The target is an acyl carrier protein from Streptomyces.

Target sequence: MAASETATLLDEERLRIKELVCGILELNAADVTDDSLFQAELGADSLSLLEVQAVLEQEYNVSLEDLELSDMTNLAALYAAVAGARGPAE

Starting antibody Fv, numbered sequentially along each chain: VH: QVQLQQSGAELVKPGASVKLSCKASGYTISSHKMNWVRQRPEQGLEWIGWISLRIGRIQYNEKFKGKATLTTDTSSSTAYMQLSRLTSEDSAVYFCARVDDRNALAYWGQGTLVTVSA VL: DIVMTQSPATLSVTPGDRVSLSCRASQSIIKYLHWYQQKSHESPRLLIKYASTLMSGIPSRFSGSGSGSDFTLSINSVEPEDVGVYYCQNILELPLTFGAGTKLELK

Predicted complex (target, then binder):
Amino acid sequence: MAASETATLLDEERLRIKELVCGILELNAADVTDDSLFQAELGADSLSLLEVQAVLEQEYNVSLEDLELSDMTNLAALYAAVAGARGPAE
Amino acid sequence: QVQLQQSGAELVKPGASVKLSCKASGYTISSHKMNWVRQRPEQGLEWIGWISLRIGRIQYNEKFKGKATLTTDTSSSTAYMQLSRLTSEDSAVYFCARVDDRNALAYWGQGTLVTVSA
Amino acid sequence: DIVMTQSPATLSVTPGDRVSLSCRASQSIIKYLHWYQQKSHESPRLLIKYASTLMSGIPSRFSGSGSGSDFTLSINSVEPEDVGVYYCQNILELPLTFGAGTKLELK
């Protein structure tokens, strides 16, 4: 049996992160895929991405201090960053 | 058959404005981003910006903010770029180009030559 | 802004030659780079997406490689019709900057 298929984030957690991110970036969730580039493709600015970082740190009680703006490329990167900062889901 | 037909050559005086057009056919103009690219004589390509009606955003290269203004008229299926306060440094060929995906410029107009007489 | 540096500026070749065109980004752009060809008096033509994905209709003698900050466009047997200028483009971050181009010409 495969261990840890949910070890990164639960589906509910990914949906919540997407909702927070789209709210801050003022994007319609239907226009955003996990791979969509926030800046180059969706037109997000640096200040909004810094707000995303701060909101995710607060919401999930994690430190994302090692996350550079250049690493905040898309939702998939944010999912990985939050999961890595928290460790395995319980 | 995606096609982008650009307006004809412009000869303008310094300080004037010009509005270039890019008429789209073979797709719904609001479904994909339209990019604009400048090519000055004997020089390379410069990205000016893109407009996306689907996302509801316009992005400019900082170099062109205040110089270029991008708009789209969906009823005529035409994208526009207005260039203001022209100088001889603005003499160039201007292309419109539509993305295929992920900012890949797969469809290009034929270019519009703008000559600013010094 | 990400600076894209192409070398050489001009490459003189004989048909049948294998050639490589270099594009270097001032910081990592992962694989988010496209290549274009522009023949004299024509609009640019998209050749390669994401550093290595050849567009439909482009001859198989063209290939792309690299990731991070160093990228290469290769033509394994140059044809006379390949004469033109080749541009790389950053598509990771705004502004979507092009390199200055490499002019490919016949000897």

All structures and outcomes described here are computational predictions, not measurements.

## VL p.Ile30Gln

Ile30, in CDR-L1, makes no lasting contact with the target. With p.Ile30Gln in place, the Fv is predicted to bind better, and this mutant becomes the parent for subsequent changes. Glutamine grazes target Ser70 and Thr73, while VH Ile55 gains contact with target Asp31. An amide probably suits the neighbouring hydroxyl groups better than a hydrocarbon does.

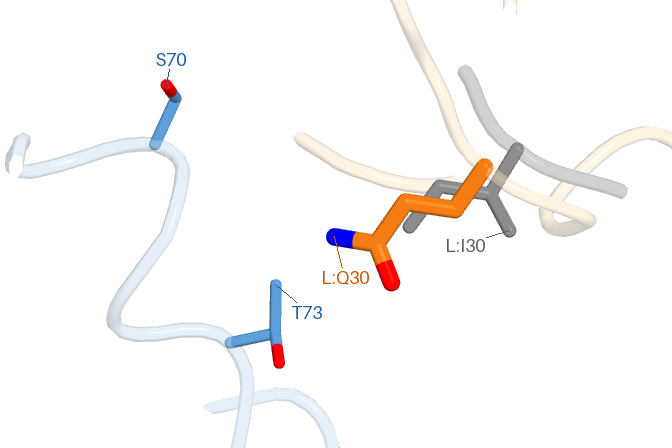
VL p.Ile30Gln beside target Ser70 and Thr73, with the old side chain gray, the new one orange and target residues blue. Throughout, dashed lines are the polar contacts of just the one model drawn; a bond that most other predictions lack is treated as absent in the text.

## VL p.Ile91Val

Ile91, in CDR-L3, brushes target Leu37 and Ala40. Predicted binding goes up with p.Ile91Val, which joins Gln30 in the parent. Valine keeps the same light contacts. Elsewhere, VH Arg102 settles against target Asp35 and Leu37 and hydrogen-bonds to the Asp35 backbone, while VH Asn103 and VL Leu96 ease away from target Glu41 and Ala40, respectively. The smaller side chain may let the neighbouring loops seat differently.

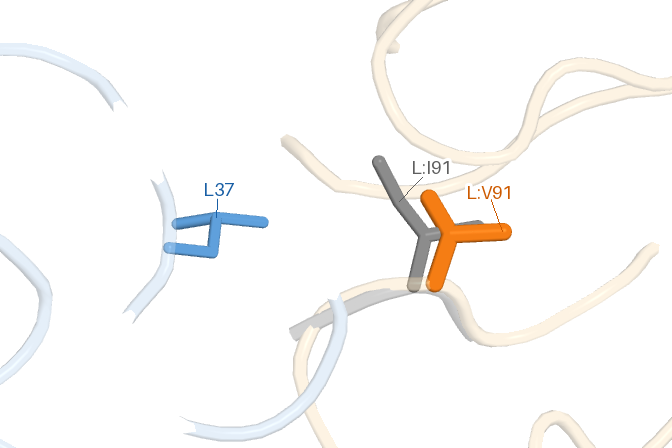
VL p.Ile91Val beside target Leu37.

## VL p.Leu94Arg

Leu94, in CDR-L3, rests against target Gln39 and Ala40. Relative to the parent, p.Leu94Arg greatly weakens the modelled association and is dropped. The mutant cannot be placed reliably on the target. A long, charged side chain is presumably a poor substitute for compact nonpolar packing.

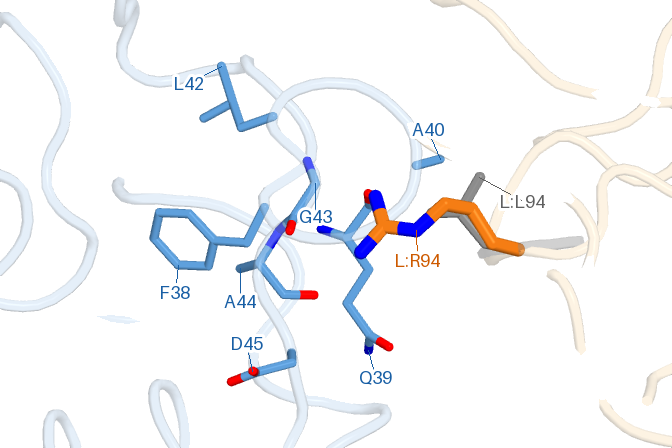
VL p.Leu94Arg laid onto the parent's pose, near target residues including Gln39, Ala40 and Gly43.

## VH p.Arg54Tyr

Arg54, in CDR-H2, lies against target Asp31, its salt-bridge partner in the starting design. The prediction for p.Arg54Tyr is strongly unfavorable, so arginine stays. Tyrosine only skims Asp31 and the pose shifts, with VH Trp50, Ile55 and Arg102 each losing some packing. Removing the positive charge opposite a carboxylate may loosen an anchor for the wider interface.

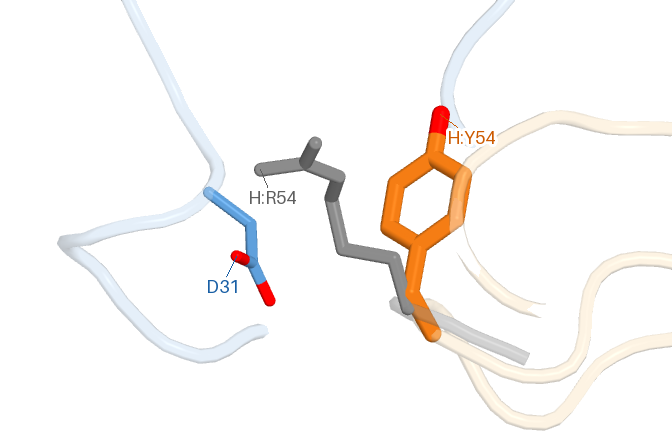
VH p.Arg54Tyr beside target Asp31.

## VL p.Leu94Phe

An aromatic ring replaces the leucine that meets target Gln39 and Ala40. The computed binding call for p.Leu94Phe is a large loss, and the parent stands. Phenylalanine keeps those partners and also reaches target Gly43. VH Asn103 and VL Tyr32 gain packing, but VH Trp50 loses it against target Glu41, and VH Arg102 against target Leu37. The ring may disturb the surrounding fit: added contact need not mean a better interface.

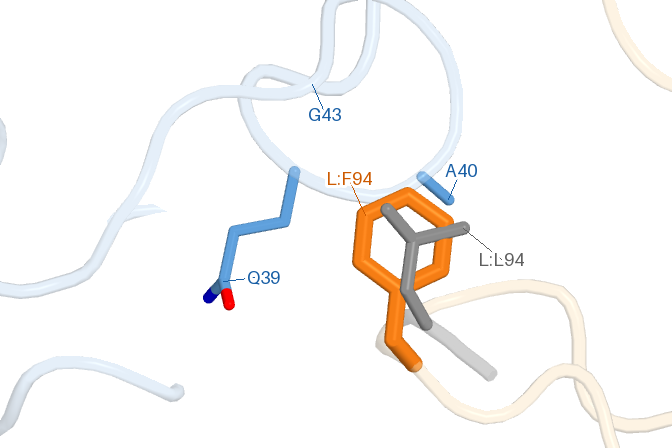
VL p.Leu94Phe with target Gln39, Ala40 and Gly43.

## VH p.Ser31Asp

Ser31, in CDR-H1, has no consistent partner on the target. In short, p.Ser31Asp is expected to worsen binding, and it is not kept. Aspartate finds no partner either, while VH Ile55 and Arg102 lose contact with target Asp31 and Leu37, respectively. Local contacts do not explain the result, though repulsion from this acidic target is possible.

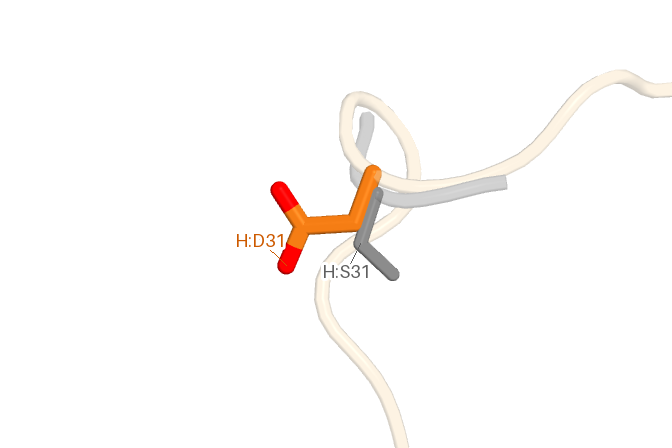
VH p.Ser31Asp, with no target residue close enough to draw.

## VL p.Leu96Asn

Leu96, in CDR-L3, just reaches target Ala40. With p.Leu96Asn in place, the Fv is predicted to bind far worse, so leucine remains. No dependable binding geometry emerges. Despite its marginal contact, leucine may provide nonpolar support for the loop that an amide cannot.

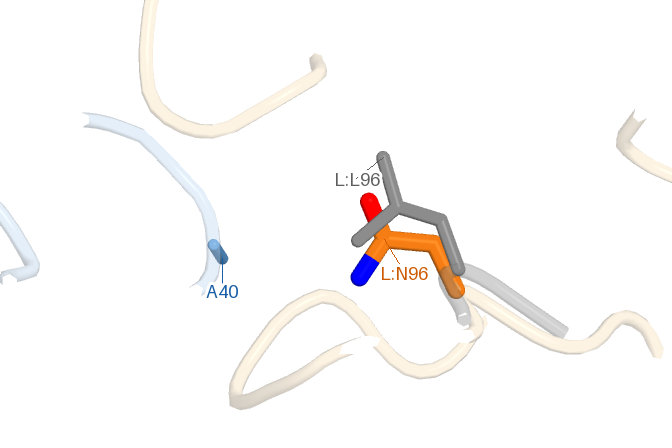
VL p.Leu96Asn overlaid on the parent's pose beside target Ala40.

## VL p.Tyr32Ile

Tyr32, in CDR-L1, leans on target Leu37. Predicted binding is sharply down with p.Tyr32Ile, and the change is discarded. The mutant's position on the target is uncertain. Hydrophobicity alone seems insufficient, perhaps because isoleucine lacks the reach and broad face of the ring.

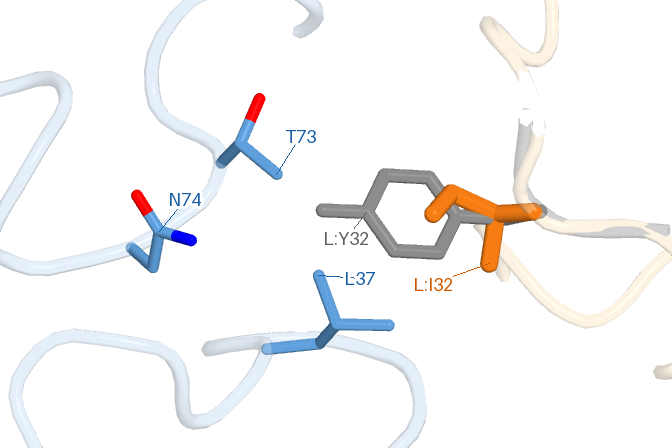
VL p.Tyr32Ile laid onto the parent's pose with target Leu37, Thr73 and Asn74.

## VH p.Gln59Glu

Gln59, in CDR-H2, sits against target Gly43. Compared with the parent, p.Gln59Glu severely weakens the computed association and is set aside. The modelled complex is too uncertain to assign contacts. Because the side chains are nearly identical in shape, the likely causes are the new negative charge and the loss of a hydrogen-bond donor near the target backbone.

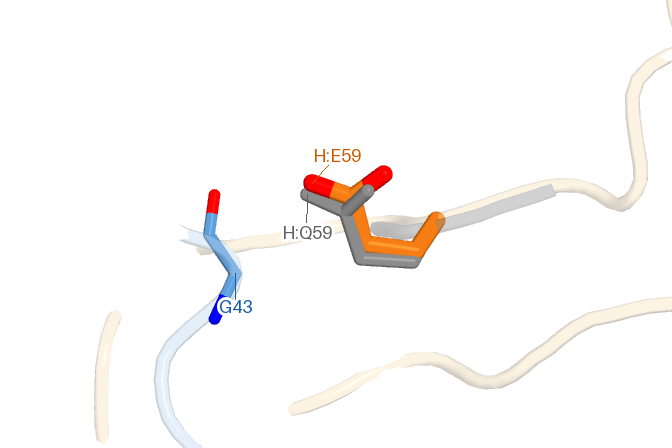
VH p.Gln59Glu overlaid on the parent's pose beside target Gly43.

## VH p.Arg57Ser

Arg57, in CDR-H2, hydrogen-bonds to the backbone of target Leu25 and Leu42 and lies along target Leu27. For predicted binding, p.Arg57Ser is highly unfavorable, and the parent is retained. The mutant finds no well-defined placement. Serine is probably too short to bridge these separate stretches of backbone.

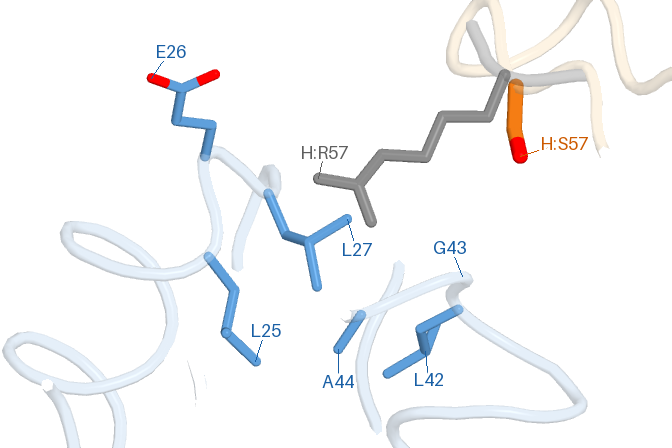
VH p.Arg57Ser laid onto the parent's pose, near target residues including Leu25, Leu27 and Leu42.

## VL p.Leu92Trp

Leu92, in CDR-L3, makes glancing contact with target Leu37, Ala40 and Thr73. The call for p.Leu92Trp is a large loss of predicted binding, so it goes no further. No trustworthy pose is available to show why. The bulky indole may simply need more room than this site offers.

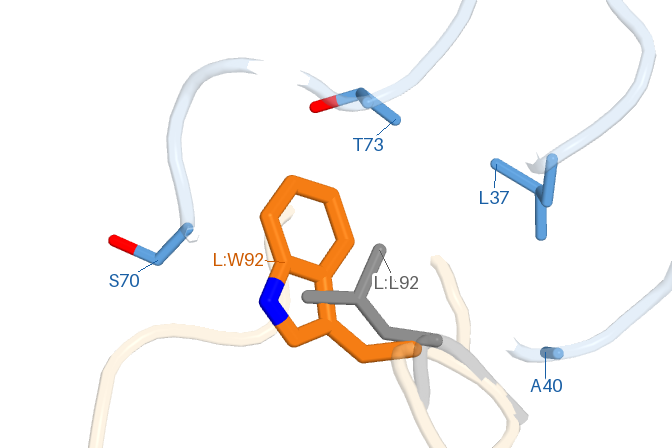
VL p.Leu92Trp overlaid on the parent's pose with target Leu37, Ala40, Ser70 and Thr73.

## VH p.Arg57Tyr

Tyrosine replaces the arginine spanning target Leu25, Leu27 and Leu42. Put briefly, p.Arg57Tyr is expected to give much worse binding, and arginine is kept. The mutant's orientation is unresolved. Size apparently does not suffice, since a rigid ring bearing a hydroxyl cannot mimic a flexible, positively charged hydrogen-bond donor.

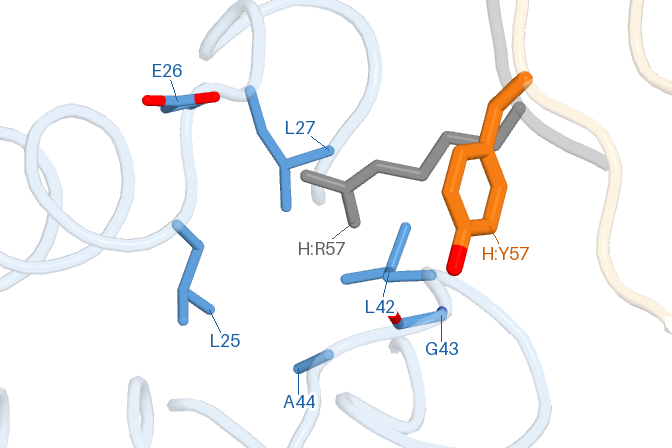
VH p.Arg57Tyr laid onto the parent's pose, near target residues including Leu25, Leu27 and Leu42.

## VL p.Gln30Lys

In the current parent, Gln30 of CDR-L1 hydrogen-bonds to target Thr73. Carrying p.Gln30Lys, the Fv is predicted to bind far worse, so glutamine stays. No convincing complex emerges. Lysine can donate hydrogen bonds but not accept them, and may fit this site poorly despite the target's overall negative charge.

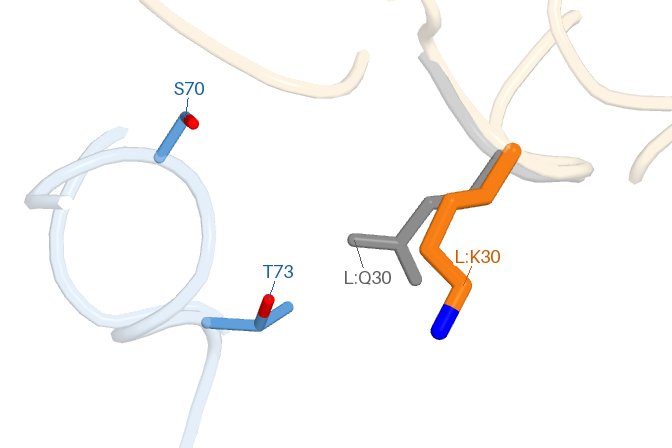
VL p.Gln30Lys overlaid on the parent's pose beside target Ser70 and Thr73.

## VH p.Arg57Ala

This change trims to a methyl group the arginine that engages target Leu25, Leu27 and Leu42. Modelled binding falls steeply with p.Arg57Ala, leaving the parent unchanged. Again there is no reliable pose. Together with serine and tyrosine, alanine suggests that this position needs both arginine's reach and its guanidinium group.

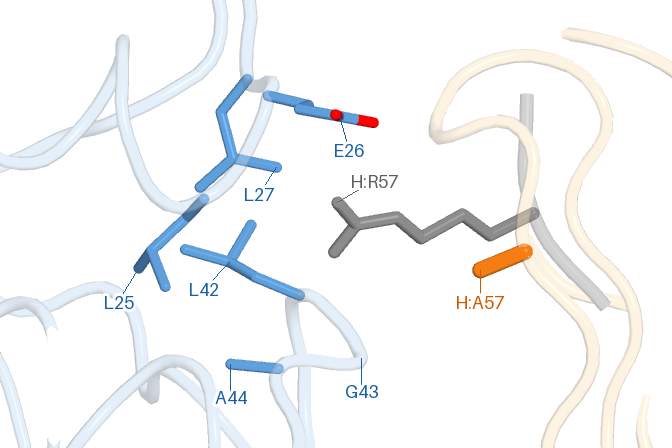
VH p.Arg57Ala with target residues including Leu25, Leu27 and Leu42.

## VH p.Asn103Thr

Asn103, in CDR-H3, hydrogen-bonds to the backbone of target Ala40. Relative to the parent, p.Asn103Thr strengthens the predicted association and is adopted. Threonine trades that bond for packing against target Glu41. VL Gln30 gains a hydrogen bond to the target Ser70 backbone, and VL Tyr32 and Leu96 close onto target Thr73 and Ala40, respectively, although VH Arg102 leaves target Leu37. The compact, branched residue may let VL sit more snugly.

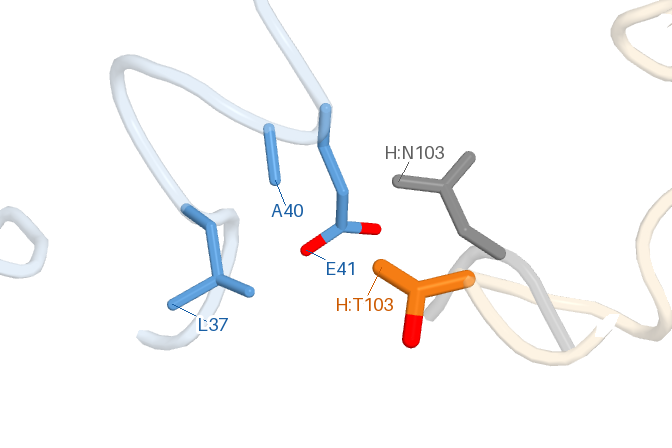
VH p.Asn103Thr with target Leu37, Ala40 and Glu41.

## The resulting design

The best design combines VL p.Ile30Gln + VL p.Ile91Val + VH p.Asn103Thr. It is predicted to bind far better than the starting Fv, and its interface is modelled with confidence.

Final sequence: VH: QVQLQQSGAELVKPGASVKLSCKASGYTISSHKMNWVRQRPEQGLEWIGWISLRIGRIQYNEKFKGKATLTTDTSSSTAYMQLSRLTSEDSAVYFCARVDDRTALAYWGQGTLVTVSA VL: DIVMTQSPATLSVTPGDRVSLSCRASQSIQKYLHWYQQKSHESPRLLIKYASTLMSGIPSRFSGSGSGSDFTLSINSVEPEDVGVYYCQNVLELPLTFGAGTKLELK

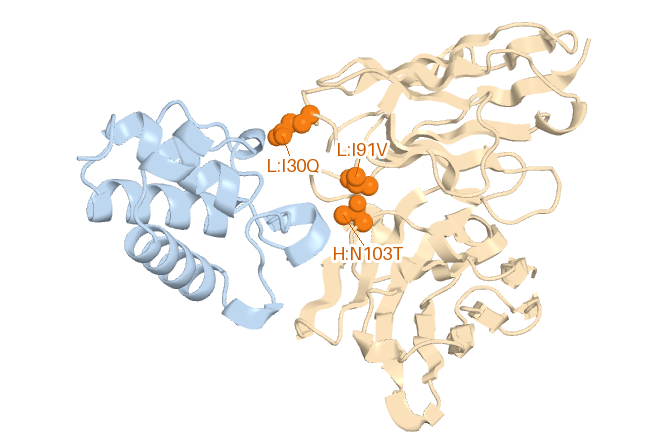
The whole final complex, with the target pale blue, the binder pale orange and side chains that differ from the start as orange spheres.

## What this target wants

The predictions favor well-placed positive charges and hydrogen-bond donors facing the target's carboxylates and backbone. VH Arg54 pairs with target Asp31, and VH Arg102 with target Glu41, while VH Arg57 ties together the backbone of target Leu25, Glu26 and Leu42. VH Lys33 and Trp50 bond to the backbone of target Glu41 and Ala40, respectively, though these two, like VH Arg102, are untested by substitution.

Around these anchors, the models prefer neutral polar residues at VH Gln59, VH Thr103 and VL Gln30, the ring of VL Tyr32 against target Leu37, and modest aliphatic side chains at VL Val91, Leu92, Leu94 and Leu96 near target Ala40.

They disfavor replacing VH Arg54, VH Arg57 or VL Tyr32, adding negative charge at VH 31 or 59, and placing large rings at VL 92 or 94 or an amide at VL 96. Nor is positive charge a general remedy for this acidic target: lysine at VL 30 and arginine at VL 94 both sharply reduce predicted binding.